# Changing a Minibinder Against the S-adenosylmethionine tRNA Ribosyltransferase Protein

The target is the S-adenosylmethionine tRNA ribosyltransferase protein from Helotiales, possibly one domain of it.

Target sequence: MSGSADLQKTIEGHINHFLWKRVPPKTFCPSEVARALTTDDLEAAGLSSWRETMPIIRQSLSTMRDNGALDVLQKGVVLEGNLGVDLENVVGPIRVRRLATE

Starting binder, the first parent: MSLTEKKIKLIEEFAKEVIQNMEPGSSVIAITDETTIYLAEAGVKFSEAEEDEILKRMKKAAAKVGGEFTKENKEYFYRELVRIIKEVLGL

Backbone model:
Amino acid sequence: MSGSADLQKTIEGHINHFLWKRVPPKTFCPSEVARALTTDDLEAAGLSSWRETMPIIRQSLSTMRDNGALDVLQKGVVLEGNLGVDLENVVGPIRVRRLATE
Amino acid sequence: MSLTEKKIKLIEEFAKEVIQNMEPGSSVIAITDETTIYLAEAGVKFSEAEEDEILKRMKKAAAKVGGEFTKENKEYFYRELVRIIKEVLGL
């Protein structure tokens, strides 16, 4: 619905904030984005818990990665290739980092 | 391997991965949340009450070492994370 679309934009805003704040080699984890959401953000989207936003965050990270805006890492290694729509091909903890330049 | 043993192995594996990949200064909230979120994705489910209890106990455990995750206390956080999750789940 429209509240869900607003939540996605808010999530992208927080992701961009962490990308800016965490200068490489620093990273952040997806739950930091979820915890940055306010009660008002959640209520507007019809959600009662920040935990419910994790699939939306994973989808945003996947899209942004595919567009070249960030790297997703696992076990200290930047993941390559097709990770799926909501990172469905990735199992276990991930980190996110500003795209590395040469 | 039994379902219980599979759950315990997953708890140990994901707790280890989270602890090894967390930067010094990371909050106990982030450490706990990442672990339970990825365990749920792997099939180890938590109720909200269980997740809240795990976090409550992790905050208490962190307070015993000054509240901050550091390079020097990462093994302590790992052991407490595994122990607390197992206790809350009755494993």
């Amino acid at each position: 619905m429209s509240g869900s679309a607003d939540l996605q934009k808010t999530i992208e805003g927080h992701i961009n904030h962490f990308l800016w704040k965490r200068v490489p080699p620093k990273t952040f984890c997806p739950s930091e984005v979820a915890r940055a959401l306010t009660t008002d953000d959640l209520e507007a989207a019809g959600l009662s818990s920040w935990r419910e936003t994790m699939p939306i965050i994973r989808q945003s990270l996947s899209t942004m990665r595919d567009n070249g805006a960030l790297d997703v890492l696992q076990k200290g290694v930047v993941l390559e290739g097709n990770l799926g729509v909501d990172l469905e091909n990735v199992v276990g903890p991930i980190r996110v980092r500003r795209l590395a330049t040469e | 391997m039994s379902l219980t043993e599979k759950k315990i192995k997953l708890i140990e594996e994901f707790a280890k991965e989270v602890i090894q990949n967390m930067e010094p200064g990371s909050s106990v909230i982030a450490i706990t949340d990442e672990t339970t979120i990825y365990l749920a994705e792997a099939g180890v489910k938590f109720s909200e009450a269980e997740e809240d209890e795990i976090l409550k106990r992790m905050k208490k455990a962190a307070a015993k070492v000054g509240g901050e995750f550091t390079k020097e206390n990462k093994e302590y956080f790992y052991r407490e994370l595994v122990r607390i999750i197992k206790e809350v789940l009755g494993l």

All the structures below, and all the verdicts on binding, are computed; none has been measured in a laboratory.

## Trial 1: E34->W

The binder's E34 sits in helix 2. What happens when this acid becomes a large aromatic residue?

Result: The change is predicted to impair binding, and the parent stays as it is. In the parent, E34 lies against the target's C29 and S31 and hydrogen-bonds to S31, at both its side chain and its backbone. The model of W34 is too uncertain for its contacts to be read. A likely reason for the loss is that tryptophan cannot replace the carboxylate's hydrogen bonds to S31.

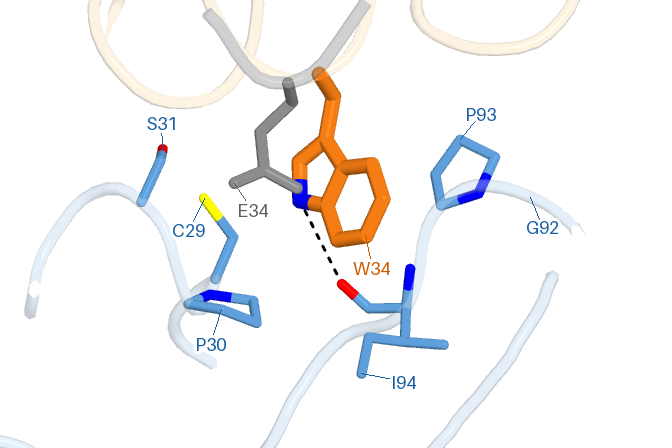
Close-up of E34->W, with the old side chain gray, the new one orange and the target's residues, including C29, S31 and P93, blue. Throughout, dashed lines are the polar contacts of just the one model drawn; some don't hold up in repeat predictions, and the text doesn't count them.

## Trial 2: G25->A

G25 lies in the binder's loop between helices 1 and 2. Does adding a single methyl group here matter?

Result: Hardly; the variant scores level with the parent, which is kept. Neither G25 nor A25 has a lasting contact with the target. Two hydrogen bonds to the target's backbone disappear nearby, from E23 to T27 and from E34 to S31, but E23 and E34 are themselves unchanged. The small size of the added group probably explains why so little is disturbed.

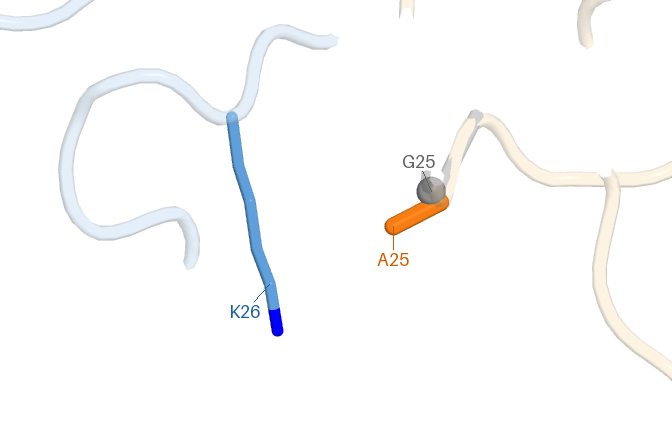
Close-up of G25->A, the old binder laid onto the new pose, with the target's K26.

## Trial 3: E41->Y

E41 is further along helix 2. Can an aromatic ring take the place of its negative charge?

Result: The change is predicted to be tolerated, with no real gain or loss, so E41 remains in the parent. E41 forms a salt bridge with the target's R58, while Y41 rests against that same arginine. The binder's E17 also picks up a hydrogen bond to the backbone of K75. Presumably the tyrosine's contact with R58 makes up for the lost ion pair.

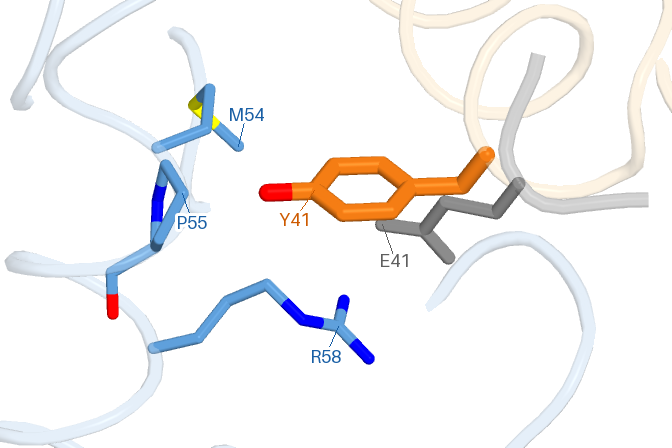
Close-up of E41->Y, with the target's M54, P55 and R58.

## Trial 4: N21->Q

N21 is at the end of helix 1. Does a longer side chain with the same amide group do more?

Result: The modelled interface neither improves nor deteriorates, and the parent keeps N21. The asparagine only grazes the target's K75, G76 and R95. Q21 lies against K75 and R95 and hydrogen-bonds to the backbone of K75. The extra reach is a plausible source of these contacts, yet they bring no predicted advantage.

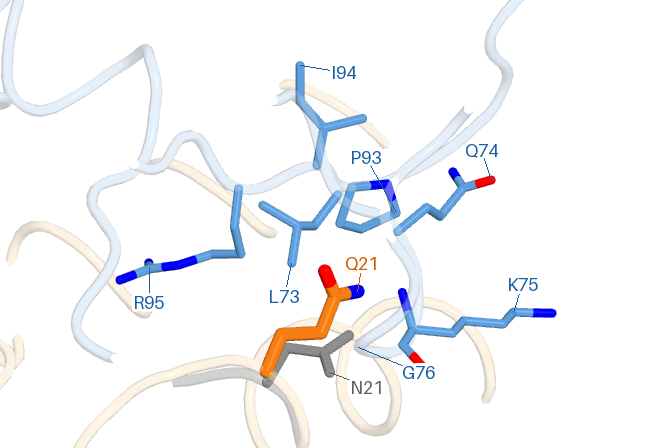
Close-up of N21->Q, with the target's K75, G76 and R95 among the residues drawn.

## Trial 5: A30->W

A30 is near the start of helix 2. Is there anything to gain by filling this spot with a large ring system?

Result: Not by this prediction: the variant is about as good as the parent, and A30 stays. The alanine makes only slight contact with the target's C29 and S31. W30 settles against E32 and R35 instead. Its size probably lets it reach these neighbors, but more contact does not turn into a better score.

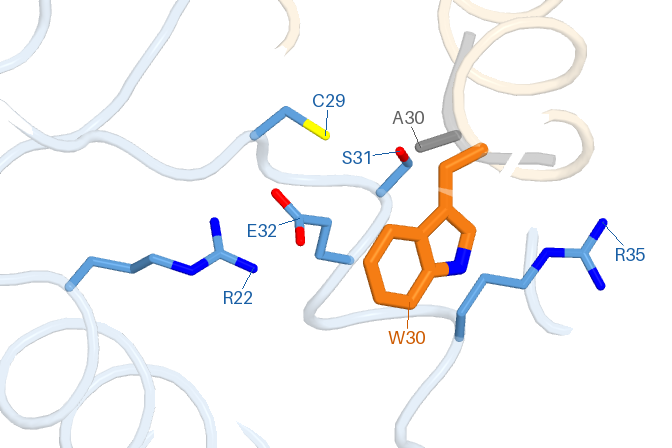
Close-up of A30->W, with the target's R22, C29, S31, E32 and R35.

## Trial 6: I29->Q

I29 is next to A30 at the start of helix 2. What if this greasy side chain becomes a polar one?

Result: The two designs score about the same, so I29 is retained. Isoleucine rests against the target's R35, and Q29 scarcely meets it. Elsewhere, E17 gains a hydrogen bond to the backbone of K75 and N21 comes to lie against R95. These gains may offset the weaker contact at position 29.

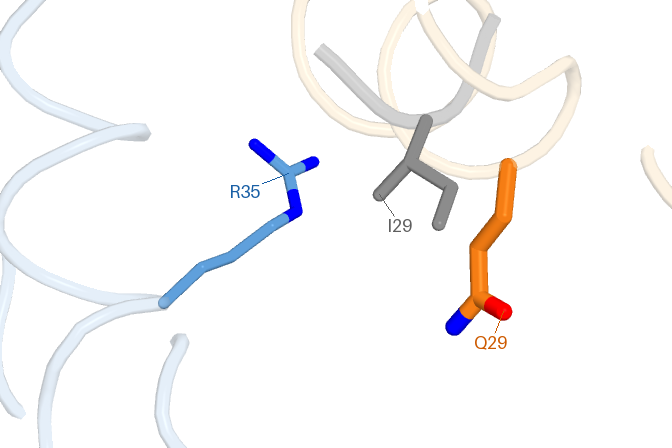
Close-up of I29->Q, with the target's R35.

## Trial 7: A42->Q

A42 is in the later part of helix 2. Can a longer, polar side chain at this position affect binding?

Result: The modelled interface improves by a large margin, and Q42 is carried into the parent. Neither A42 nor Q42 has a steady contact with the target, but the whole binder shifts its placement. The backbone of N21 now hydrogen-bonds to R95, S27 hydrogen-bonds to E32, and I29 lies against E32. In exchange, E17 and V18 leave P93, and D33 leaves W50. The gain goes with the new placement; the contacts do not show how Q42 brings it about.

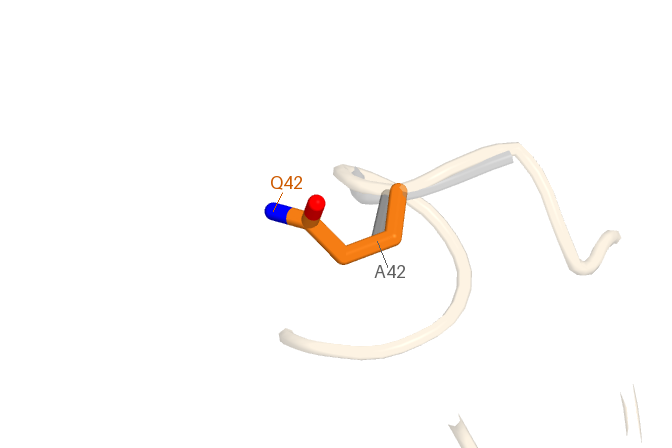
Close-up of A42->Q, the old binder laid onto the new pose, with no target residue close enough to be drawn.

## Trial 8: E41->L

With Q42 in place, E41 is tested again. How does a greasy leucine fare where tyrosine made no difference in the earlier parent?

Result: The change is predicted to be severely damaging, and E41 stays. In this parent the glutamate only brushes the target's V91, G92 and P93, and L41 has no lasting contact at all. The binder shifts again. V18 and N21 move against P93, and N21 gains a hydrogen bond to the backbone of K75. However, N21's backbone bond to R95, M22's contact with R95 and S27's bond to E32 are all lost. The loss of those contacts may account for the drop.

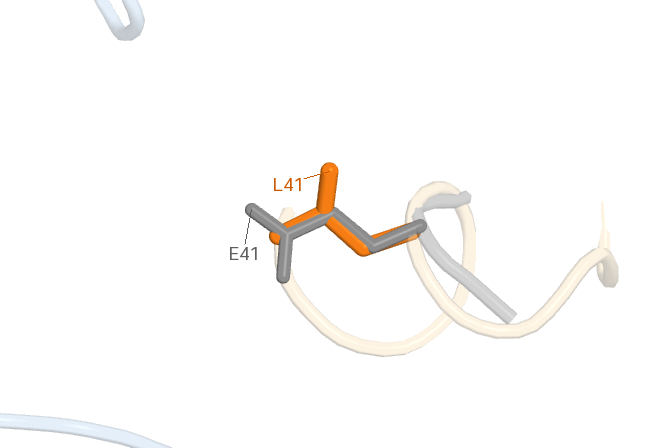
Close-up of E41->L, the old binder laid onto the new pose, with no target residue close enough to be drawn.

## Trial 9: F77->Y

F77 is in helix 4, away from the target. Does adding one hydroxyl group there have any effect?

Result: The variant is a poorer predicted binder, and the parent keeps F77. Neither side chain has a steady contact with the target. The acids of helix 3 even gain some: E51 lies against R51, and D52 forms a salt bridge with R35. The contacts therefore do not explain the result.

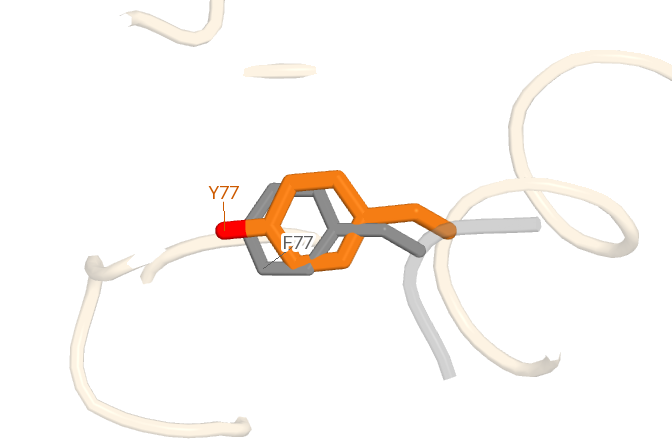
Close-up of F77->Y, with no target residue close enough to be drawn.

## Trial 10: M22->F

M22 is in the loop just after helix 1. Would a rigid aromatic ring serve better than methionine's flexible chain?

Result: No, the variant scores below the parent, and M22 remains. Methionine lies against the target's R95; F22 touches both R95 and C29. But the binder moves, losing E17's salt bridge with K75, N21's backbone bond to R95 and S27's bond to E32. V18 reaches P93, and N21 gains hydrogen bonds to the backbones of K75 and P93. The bulk of the ring may be what the original placement cannot accommodate.

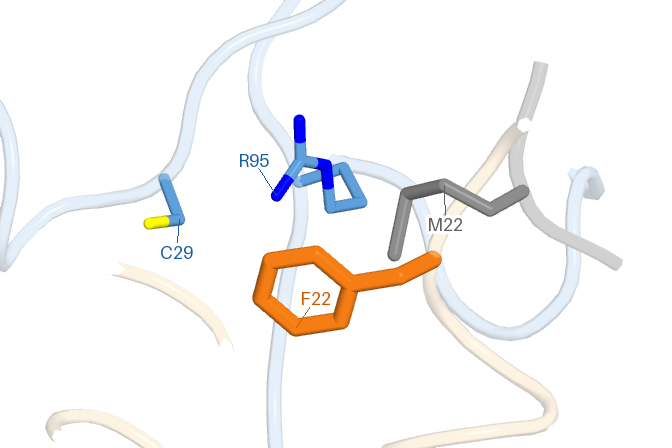
Close-up of M22->F, with the target's C29 and R95.

## Trial 11: E23->Q

E23 is in the same loop. What does it cost to remove its charge while keeping nearly the same shape?

Result: A great deal; the change is predicted to impair binding strongly, and E23 stays. The glutamate hydrogen-bonds to the target's T27, lies against it, and forms a salt bridge with R95. Q23 is left with only slight contact with P25 and R95. Since the two side chains are so similar in size, the missing negative charge is the likeliest reason.

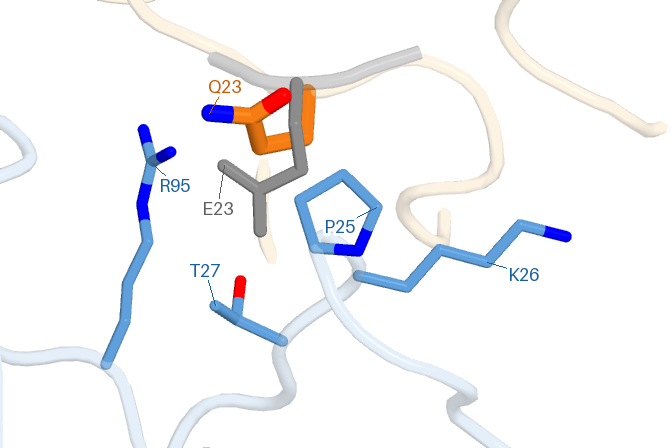
Close-up of E23->Q, with the target's P25, K26, T27 and R95.

## Trial 12: E23->W

The same position now receives a bulky aromatic. Can size make up for the lost charge?

Result: The variant scores far below the parent, which again keeps E23. The acid's bonds to T27 and R95 are at stake here too, and the model of W23 is too uncertain to show what replaces them. As with glutamine, the absence of a negative charge opposite R95 is a reasonable explanation.

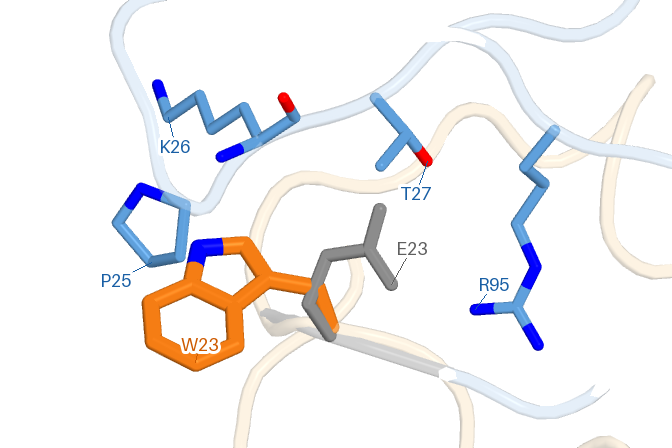
Close-up of E23->W, the variant laid onto the earlier design's pose, with the target's P25, K26, T27 and R95.

## Trial 13: M22->A

At M22, the opposite of a bulky ring is a small alanine. What does trimming the side chain do?

Result: The change is predicted to be advantageous, and A22 joins Q42 in the parent. Methionine's contact with the target's R95 shrinks to a light touch, and N21's backbone bond to R95 is lost. Meanwhile E23 comes to lie against K26, A30 against R95, and D52 forms a salt bridge with R35. A smaller residue may leave its neighbors more room to meet the target, which also fits the poorer score of phenylalanine.

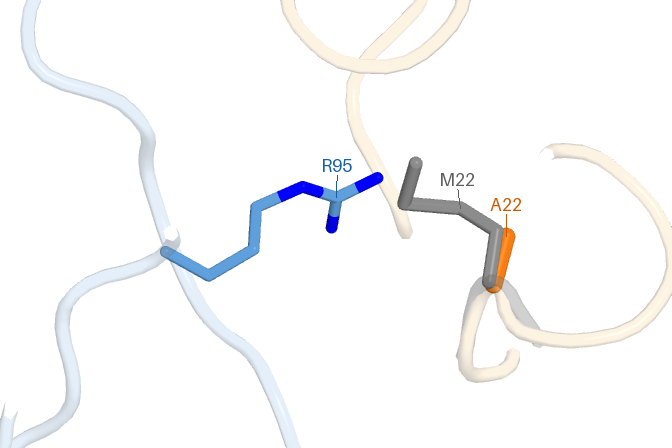
Close-up of M22->A, with the target's R95.

## Trial 14: E34->R

E34 is tested again, this time with its charge reversed. Does arginine work at this point in helix 2?

Result: The modelled interface deteriorates sharply, and E34 stays. In this parent E34 touches the target's P93 and forms a salt bridge with R95. R34 still lies against both residues, but now brings one positive charge up to another. Repulsion is the probable cause. E17's salt bridge with K75, N21's contact with K75 and A30's contact with R95 also disappear.

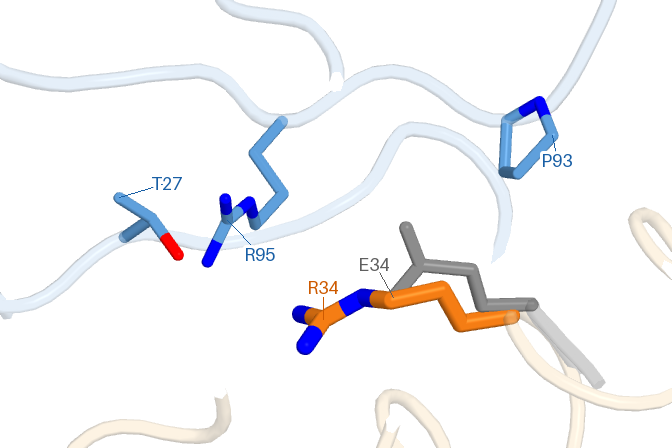
Close-up of E34->R, with the target's T27, P93 and R95.

## Trial 15: I29->T

I29 was replaceable by glutamine in the starting design. Is it replaceable by threonine in the present parent?

Result: By this prediction it is not; the variant is a much poorer predicted binder, and I29 is kept. Isoleucine lies against the target's E32 and R35, while T29 keeps only R35. The binder also shifts: E17 and V18 meet P93 and N21 bonds to the backbone of K75, but S27's bond to E32, A30's contact with C29 and N21's contact with K75 go. Threonine's smaller, less greasy side chain may hold this placement less well.

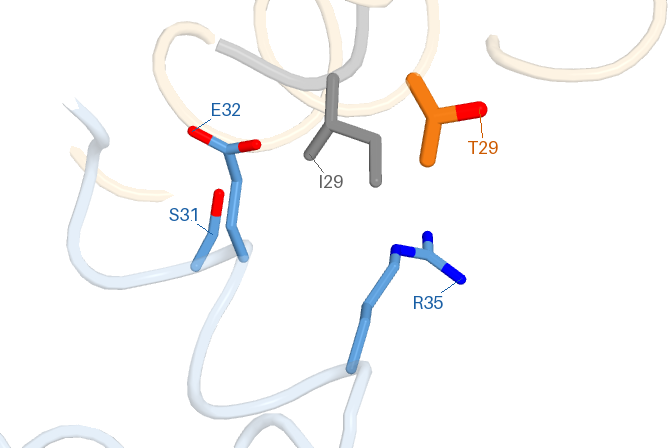
Close-up of I29->T, with the target's S31, E32 and R35.

## Trial 16: A30->R

A30 now lies against the target's C29 and R95. What does a long, positively charged side chain do there?

Result: It is predicted to be strongly damaging, and A30 remains. R30 still touches C29 and R95 and adds hydrogen bonds to T27, at both side chain and backbone. But it also sits near R22 and R95, both positive like itself, and that repulsion probably outweighs the new bonds. Contacts from E23 to K26 and I29 to E32 are lost, as is D52's salt bridge with R35.

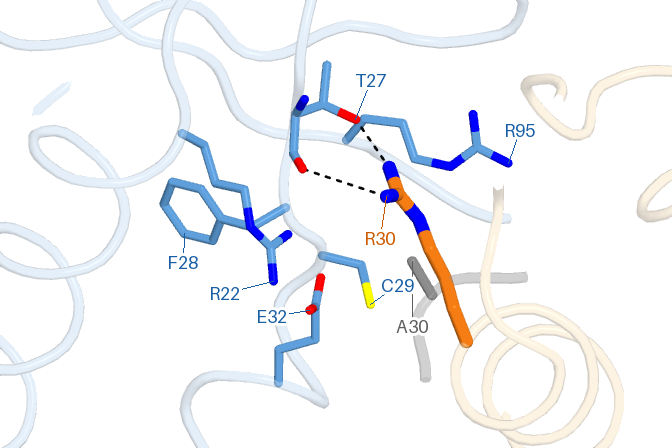
Close-up of A30->R, with the target's R22, T27, C29 and R95 among the residues drawn.

## Trial 17: E41->L

Leucine returns to position 41, now with A22 as well as Q42 in the parent. Does the altered background change the answer?

Result: It does: this time the variant scores above the parent, and L41 is carried forward. Here E41 hydrogen-bonds to the backbone of the target's G92, whereas L41 lies against V91, and the neighboring I37 gains contact with G92. A greasy side chain beside a valine is a sensible match. In trial 8, leucine found no such partner.

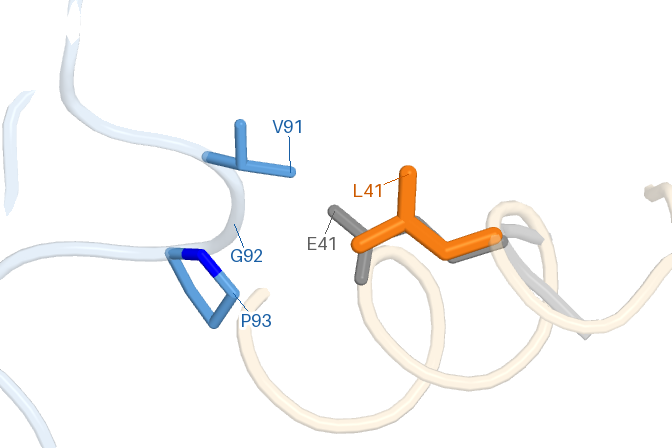
Close-up of E41->L, with the target's V91, G92 and P93.

## Trial 18: A30->D

The last change puts a negative charge at position 30. With arginines nearby on the target, does an acid succeed where a base did not?

Result: No, the modelled interface is far worse, and A30 stays. Alanine's contacts with C29 and R95 cannot be compared with those of D30, whose placement is too uncertain to read. Both charged residues fail here, so this position may simply suit a small, uncharged side chain in this parent.

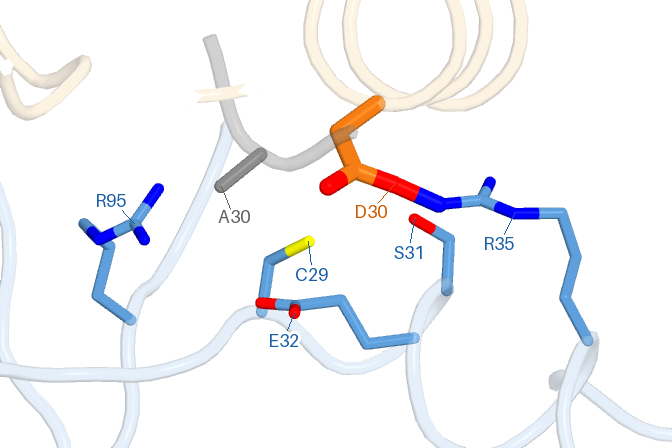
Close-up of A30->D, with the target's C29, S31, E32, R35 and R95.

## The resulting design

The best design overall carries A42->Q, M22->A and E41->L, and it scores far above the starting binder.

Final binder sequence: MSLTEKKIKLIEEFAKEVIQNAEPGSSVIAITDETTIYLALQGVKFSEAEEDEILKRMKKAAAKVGGEFTKENKEYFYRELVRIIKEVLGL

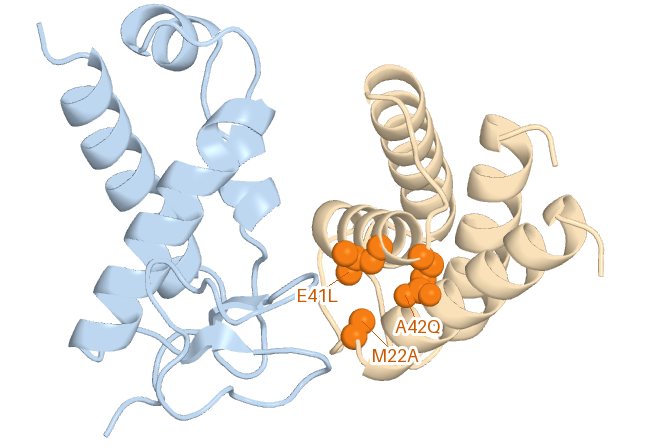
The whole final complex, target pale blue and binder pale orange, with the side chains that differ from the start as orange spheres.

## What this target wants from a binder

The predictions favor acids facing the target's many basic residues. E23 and E34 both pair with R95 in the final model, and every replacement tried at either position scores worse. E17 facing K75, D33 facing R35, and E48, E51 and D52 facing R51 look similar, though none of them was itself changed.

Between these charges, the predictions favor small or greasy side chains. Position 22 does better with alanine than with methionine, and worse with phenylalanine. Position 30 suits alanine: tryptophan was merely tolerated in the starting design, and both charged residues did badly later. Isoleucine at 29 is the safer choice, since threonine hurts, although glutamine made no difference in the starting design. Leucine at 41 helps only in the later parent, where it meets V91, so it should be judged together with its surroundings.

Q42 brings a large predicted gain without touching the target, and F77 is best left alone; the contacts explain neither. What the predictions advise against is positive charge near R22 and R95, loss of the acids at 23 and 34, and bulk at 22.